Interviewer: The target is a CtsR family transcriptional regulator from Clostridia.

Its sequence is: MNSLSWEIEQYIKGQMEQAHSDVLEIQRSMLSQLFNCVPSQINYVLSTRFTPAQGYLVESRRGGGGFVRIVCLTFDGDEDLKQVLTETIGEEISQNEAEGLLESLLSQGYLEDRESLILKTMLKDRVIGGDKKSRDTLRANLLKHALSAICQ

The starting minibinder is: DKAEEKARIMLRMIKLIRETYDLTDEEKKQLDKLEAAAEIFLKALAVHRAVEAAGEEDEDGRYKYKIGLLNFLLSLIAFKRFNKALAERLQ

Backbone model:
Amino acid sequence: MNSLSWEIEQYIKGQMEQAHSDVLEIQRSMLSQLFNCVPSQINYVLSTRFTPAQGYLVESRRGGGGFVRIVCLTFDGDEDLKQVLTETIGEEISQNEAEGLLESLLSQGYLEDRESLILKTMLKDRVIGGDKKSRDTLRANLLKHALSAICQ
Amino acid sequence: DKAEEKARIMLRMIKLIRETYDLTDEEKKQLDKLEAAAEIFLKALAVHRAVEAAGEEDEDGRYKYKIGLLNFLLSLIAFKRFNKALAERLQ
Repeated sequence: MNSLSWEIEQYIKGQMEQAHSDVLEIQRSMLSQLFNCVPSQINYVLSTRFTPAQGYLVESRRGGGGFVRIVCLTFDGDEDLKQVLTETIGEEISQNEAEGLLESLLSQGYLEDRESLILKTMLKDRVIGGDKKSRDTLRANLLKHALSAICQ
Repeated sequence: DKAEEKARIMLRMIKLIRETYDLTDEEKKQLDKLEAAAEIFLKALAVHRAVEAAGEEDEDGRYKYKIGLLNFLLSLIAFKRFNKALAERLQ
């Protein structure tokens, strides 16, 4: 049997997930009507289930429309590391940028020494060849695929 | 854009966490690192934008922006883990 607080919590989390949004704006009165509960129950759920320690920022306005703004930091799903790498690498990456990314990943434990060495060696300008735009485009593609395979 | 907004939100959440809870020394050190990653990224972004607005090429600024962005986005993953661990300790 699920508590009323649990049902309210799941509704709010579900709304954010369905919208693929880090932000939900919603009226307290709508929540009270939907769950047939007093406003103090809504405030209780927000203060106990949507805390900074749980990764939520709750902003509310006194008076006015009675809106609550609930913020959660996410990467649009569960592929956090893959999305980090894709966004950072982009469509073009220079040798210096790639070596910097690899060194940062190595120092933070996302790569082994051998993996970093192999990638640094393979992605050098003199190994890839071609003009700068062609090298940087190919380097970005190779790096994305290599890191995707390593960080499965 | 989205990464900049996330950095500012993370800094605000870190401030609230420090004001709201009694944190262990390890938790304080972890937040210091996460805060630094967001601040470094925002500074690198500001410099990168200023150079772009001037119509100049700046490979050093682009390098710092990419490294700052990587470290910040990795810090978001670490921040999610930090929040989960903090929530469990507070229960």

Designer: All structures and effects on binding here are computed by a model, not measured.

Interviewer: In which direction do the binder changes M10V and Y63S shift affinity?

Designer: Downward; predicted affinity drops, so the starting design remains our template. Binder Y63 lies against target N96, E97 and G100, while serine reaches only E97. V10 keeps methionine's contact with target L73. The missing aromatic surface is the likelier cause, though the changes come together.

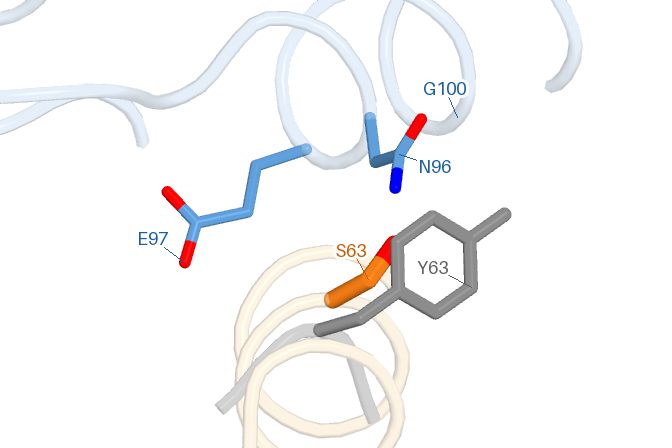
Y63S beside target N96, E97 and G100, with the old side chain gray, the new one orange and target residues blue. Throughout, dashed lines are the polar contacts of just the one model drawn; the text follows the consensus of the predictions, so the two can differ.

Interviewer: What would you expect A3N and R12M to do to binding?

Designer: Probably strengthen it, and both enter the template. Binder A3 hardly reaches target E87, whereas asparagine's amide hydrogen-bonds to it. M12 gives up arginine's salt bridge to target E59 but stays against L57, a suitable neighbour for a nonpolar chain. Either change could supply the gain.

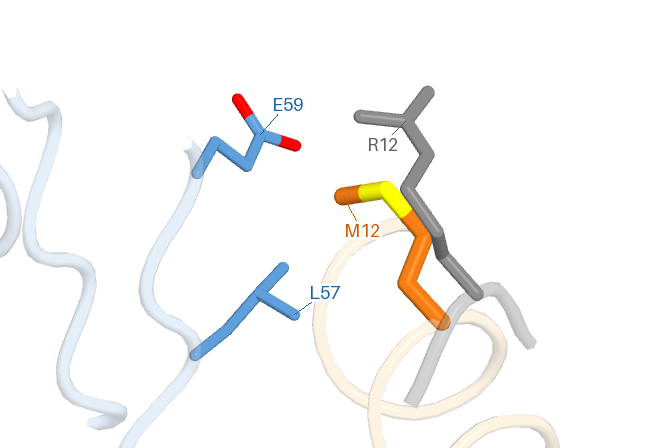
R12M with target L57 and E59.

Interviewer: Are I9V and I17S harmful or helpful to the complex?

Designer: Roughly neutral in the prediction, so the template stays. Binder V9 keeps target V71 and L73 and adds L57. S17 largely lets go of target P52, which binder M13 now touches. These small shifts may cancel.

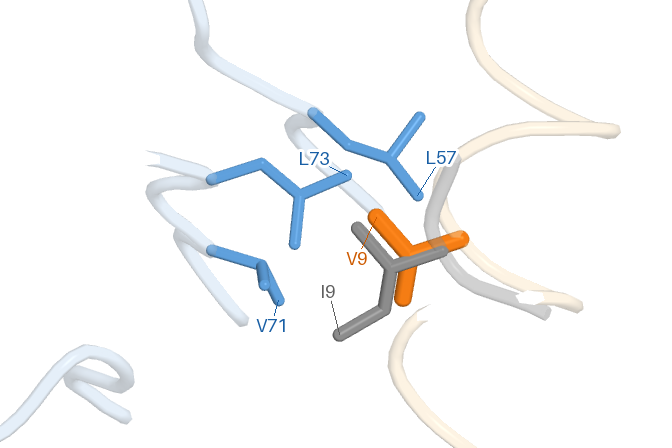
I9V with target L57, V71 and L73.

Interviewer: Where does the candidate with R62P and L74F land relative to the template?

Designer: Far below it, as modelled. Proline loses binder R62's salt bridge to target E97 and its hydrogen bond to the E92 backbone, and may also strain the binder's third helix. F74 keeps target Y110 but trades V84 for L105 and C151, perhaps because the ring cannot sit where leucine does.

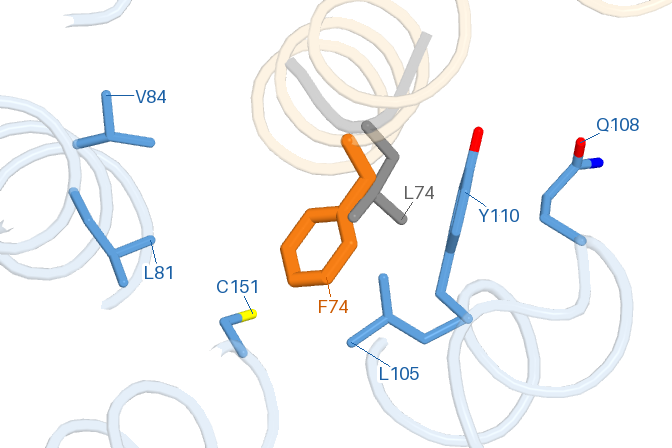
L74F with target V84, L105, Y110 and C151.

Interviewer: Which way do G61V and L70T move affinity?

Designer: Upward, by prediction, and both are carried forward. Binder T70 keeps target T88 but gives up leucine's contacts with L101 and L105, while binder L74 gains target L105 and Q108. A smaller residue may let the helix settle better. Neither glycine nor valine at binder position 61 has a lasting target contact, though replacing a flexible glycine could steady the helix.

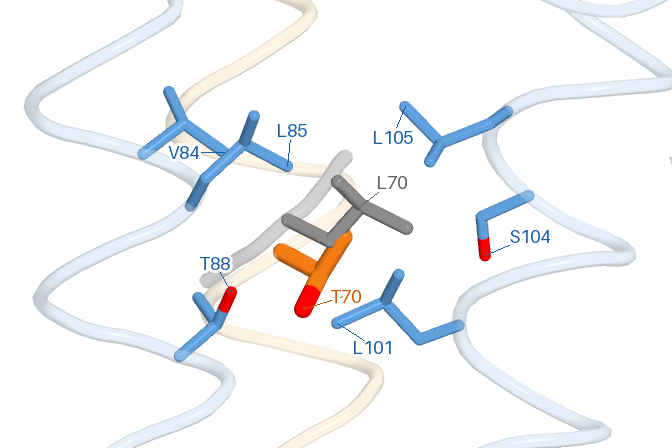
L70T with target T88, L101 and L105.

Interviewer: What should I77A and L86I do to binding strength?

Designer: Probably weaken it, so neither is kept. Binder I77 rests against target D80 and L81, and alanine touches only F75. Binder position 86 meets target A53 with either side chain, which suggests that the lost bulk at 77 is the greater cost.

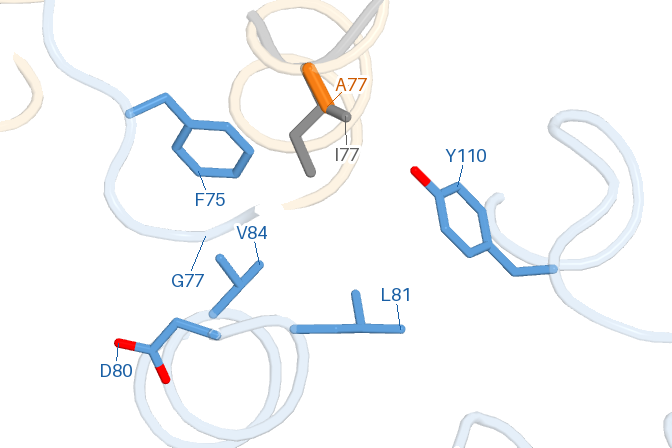
I77A with target F75, D80 and L81.

Interviewer: On the present template, do I9V and I17S help or harm?

Designer: They are predicted to help, and both are adopted. Again binder V9 adds target L57, and M13 picks up target P52 as S17 withdraws. This time binder Y21 also hydrogen-bonds to the target A53 backbone, and binder K80 reaches target L73 while K6 leaves it. The pair's value apparently depends on the background, which now includes V61 and T70.

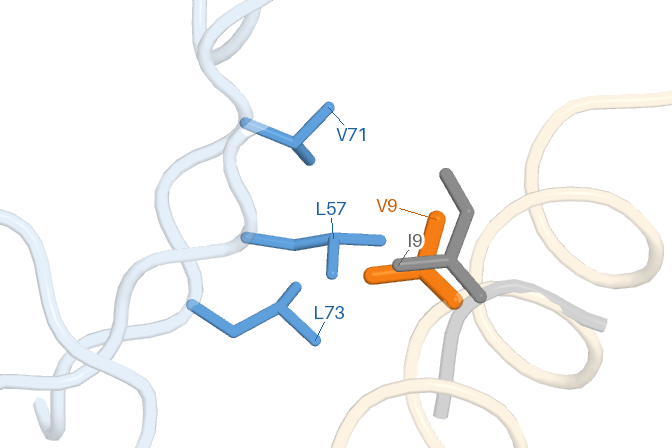
I9V beside target L57, V71 and L73.

Interviewer: Where do R62A and L74Q place the candidate?

Designer: Far below the template in the prediction. Alanine cannot make binder R62's bonds to target E92 and E97. Binder L74 nestles among target V84, S104, L105, Q108 and Y110, and glutamine retains only Q108 and Y110. A polar amide probably suits this largely oily patch poorly.

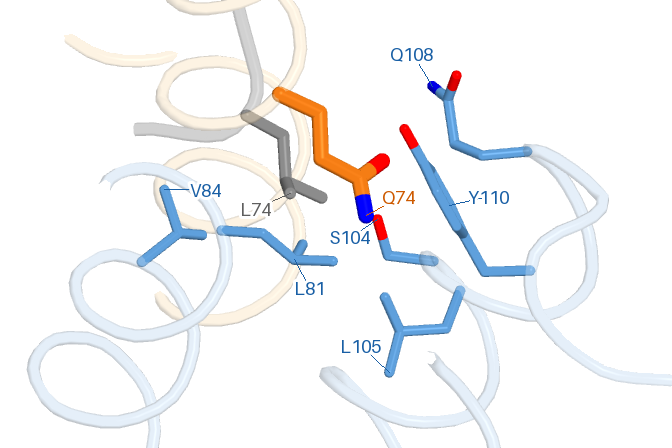
L74Q with target V84, S104, L105, Q108 and Y110.

Interviewer: How does affinity shift with R62Y and L74Q?

Designer: Sharply downward, as computed. Binder Y62 finds no stable partner on the target, so bulk seems no substitute for arginine's charge. Q74 hydrogen-bonds to target S104 but loses leucine's nonpolar contacts. With both positions changed, I cannot divide the blame.

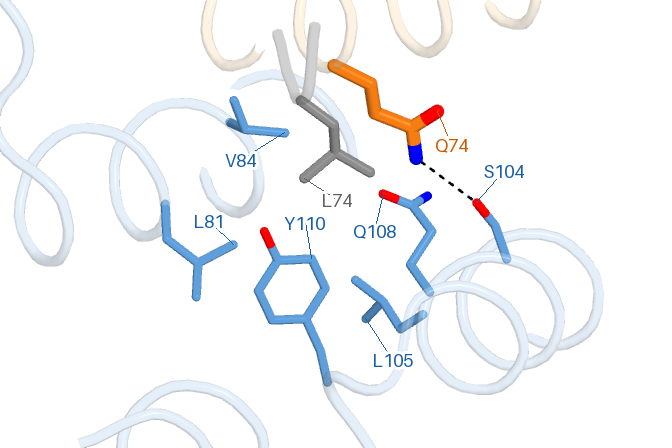
L74Q beside target V84, S104, L105 and Y110.

Interviewer: What do you expect of T70F and N83L?

Designer: Probably much weaker binding. Binder T70 touches only target T88, while phenylalanine also reaches V84, L85, L101, S104 and L105. But binder L74 loses target S104 and L105, and R62 loses its bond to the target E92 backbone, so the ring may wedge its neighbours away. Binder L83 also only grazes target A53, where asparagine sits snugly.

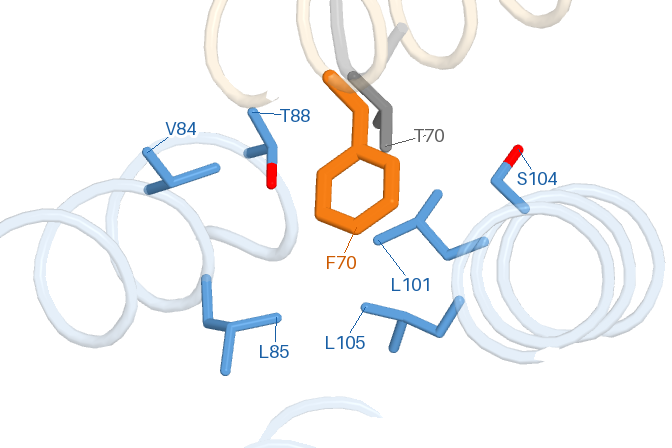
T70F with target V84, L85, T88, L101, S104 and L105.

Interviewer: Is V9I with T70A helpful or harmful?

Designer: Harmful, by prediction. Binder I9 keeps target V71 but loses L57 and L73. A70 still meets target T88, and farther along the helix binder K80 loses its bonds to target T74 and D80. Valine may fit the target's strand surface better here, although the alanine could contribute too.

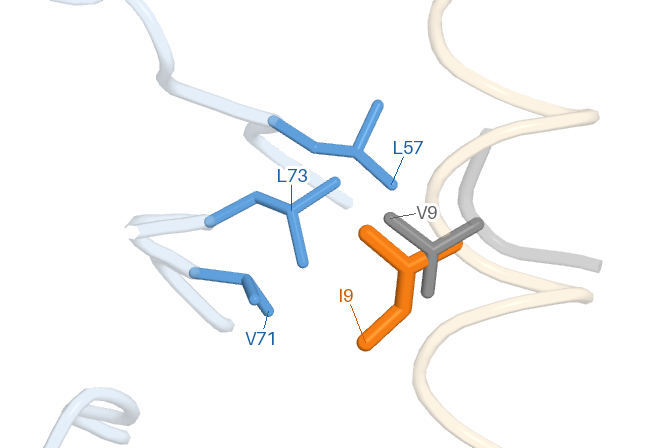
V9I with target L57, V71 and L73.

Interviewer: How does a candidate with K66R and L74F compare with the template?

Designer: It is modelled far below. Binder R66 preserves lysine's hydrogen bonds to the target T88 and I89 backbone and adds a salt bridge to E97, but binder R62 loses its bond to target E92. F74 again leaves target V84 and reaches C151, also losing S104 and Q108. I suspect the ring fits poorly, and the arginines may compete.

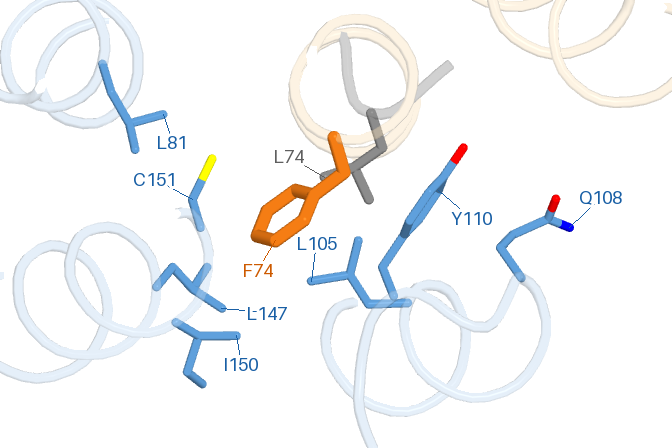
L74F with target L105, Y110 and C151.

Interviewer: In which direction do Y63Q and K80V take affinity?

Designer: Steeply down, in the prediction. Binder V80 still touches target T74 and F75, but has no amine for the T74 backbone or the D80 salt bridge. Q63 gains a hydrogen bond to the target N96 backbone and loses G100, while binder R62 and K66 lose bonds to target E92 and T88. Both polar anchoring regions of the helix appear to suffer.

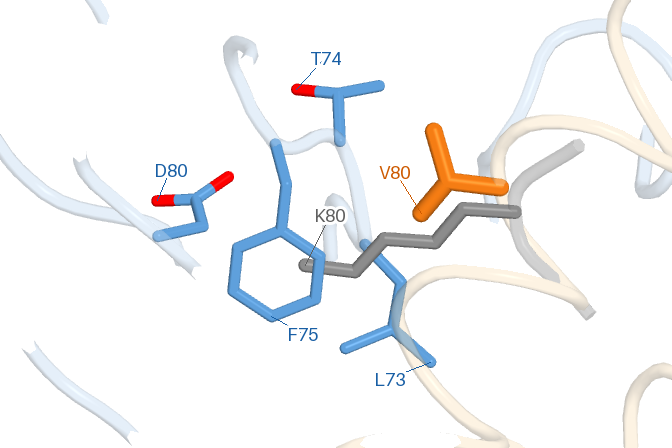
K80V with target L73, T74, F75 and D80.

Interviewer: What would K66V and T70A do to binding, if anything?

Designer: Probably weaken it. Binder V66 stays against target E97, but its side chain cannot donate lysine's hydrogen bonds to the T88 and I89 backbone. A70 retains target T88, so the visible loss is at binder position 66.

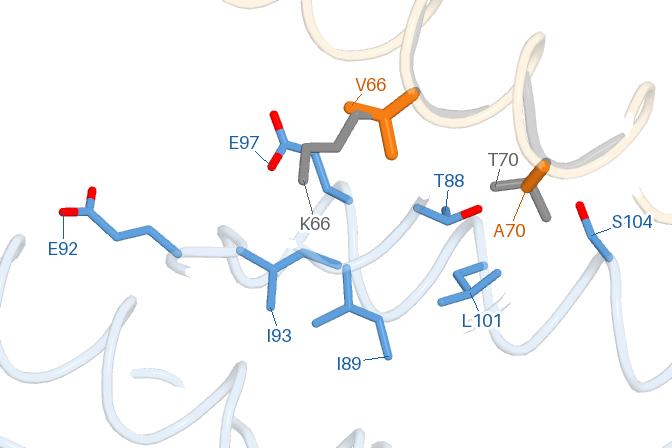
K66V and T70A with target T88, I89 and E97.

Interviewer: Do L16V and K66Q help or hurt the complex?

Designer: They are predicted to hurt it badly. Binder V16 keeps leucine's contact with target P52. Q66 merely brushes target T88 and E97, without the backbone bonds, and binder R62 loses its hold on target E92. Glutamine can donate hydrogen bonds, so lysine's reach and charge may be what matter.

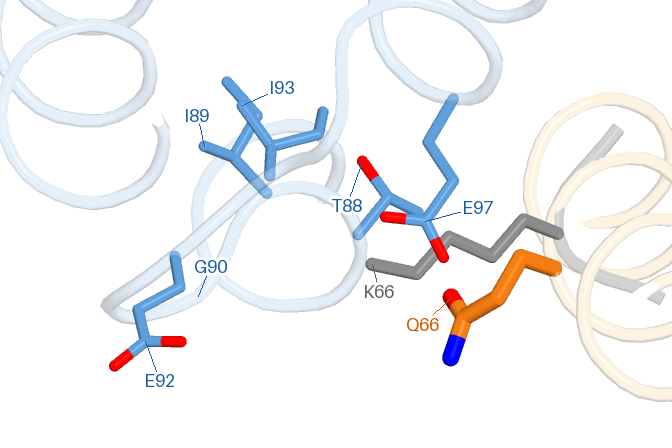
K66Q with target T88, I89, E92 and E97.

Interviewer: Where does the E5Q and L69H candidate land?

Designer: Below the template, as computed. Binder E5 forms a salt bridge with target R69, which neutral glutamine scarcely contacts. Binder H69 meets target T88 as leucine does, while binder K80 slips away from target L73 and T74. The lost charge pair is a plausible contributor.

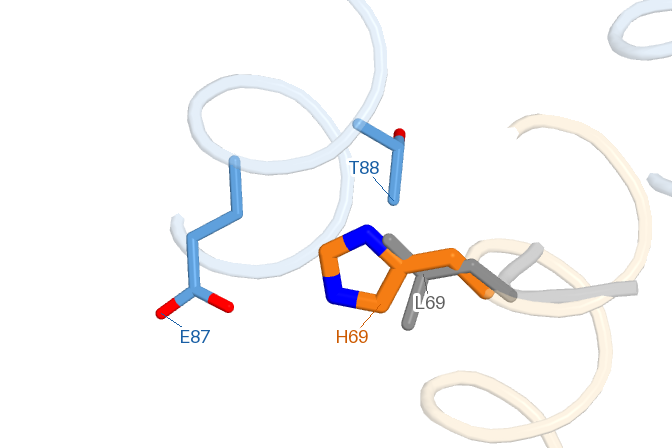
L69H with target E87 and T88.

Interviewer: Which way does affinity go with I67V and K80F?

Designer: Downward, by prediction. Binder V67 still lies against target G100. F80 keeps only target F75, losing the T74 backbone bond and D80 salt bridge. As with valine there, a nonpolar side chain seems unable to replace lysine's charged tip.

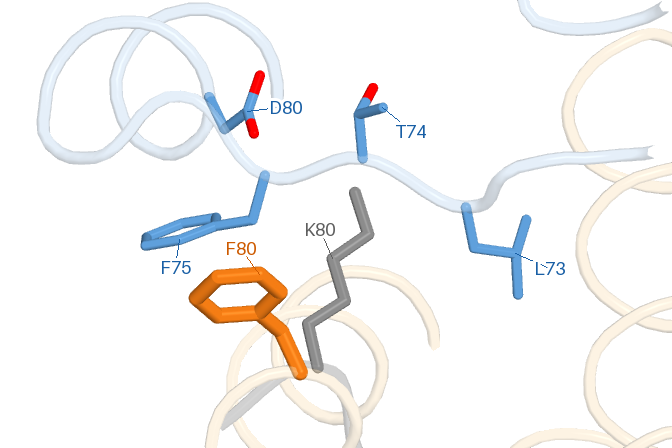
K80F with target L73, T74, F75 and D80.

Interviewer: What effect would you expect from I67H and T70S?

Designer: Probably weaker binding. Binder H67 stays against target G100 and adds hydrogen bonds to its backbone and to S104, and S70 keeps target T88. However, binder R62 and K66 lose their bonds to the backbone of target E92 and T88. The new bonds may come at the price of better-placed ones.

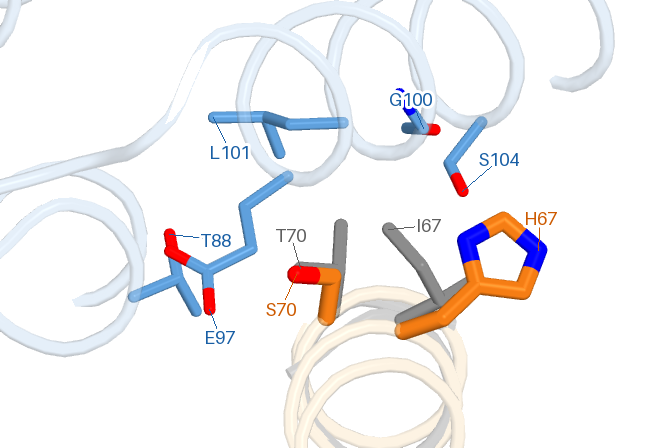
I67H and T70S with target T88, G100 and S104.

Interviewer: Which design comes out best overall?

Designer: The template carrying A3N, I9V, R12M, I17S, G61V and L70T. It is predicted to be far better than the start, with a confidently modelled interface.

Its sequence is: DKNEEKARVMLMMIKLSRETYDLTDEEKKQLDKLEAAAEIFLKALAVHRAVEAAGEEDEDVRYKYKIGLTNFLLSLIAFKRFNKALAERLQ

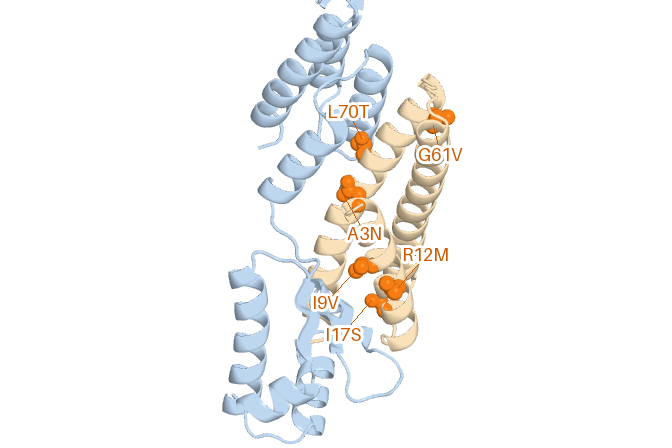
The whole final complex, with the target pale blue, the binder pale orange and side chains that differ from the start as orange spheres.

Interviewer: What does this target want from a binder?

Designer: The changes come in pairs, so preferences at single positions are inferences. On the binder's third helix, the predictions favor long, positive side chains: R62 for target E97 and the E92 backbone, K66 for the target T88 and I89 backbone, and K80 for target D80 and the T74 backbone. Between them, they favor leucine at binder position 74 against target V84, L105 and Y110, isoleucine at 77 against target L81, and a modest threonine at 70 beside target T88. Binder Y63 covers target N96, E97 and G100.

On the first helix, they favor nonpolar V9, M12 and M13 over the target surface around L57, V71 and L73, with binder N3 and E5 pairing with target E87 and R69.

They disfavor removing those positive charges, putting phenylalanine or glutamine at binder position 74, trimming 77 to alanine, and making 70 either bulky or smaller than threonine. Extra contacts tend not to pay when they displace the bonds that neighbouring residues already make.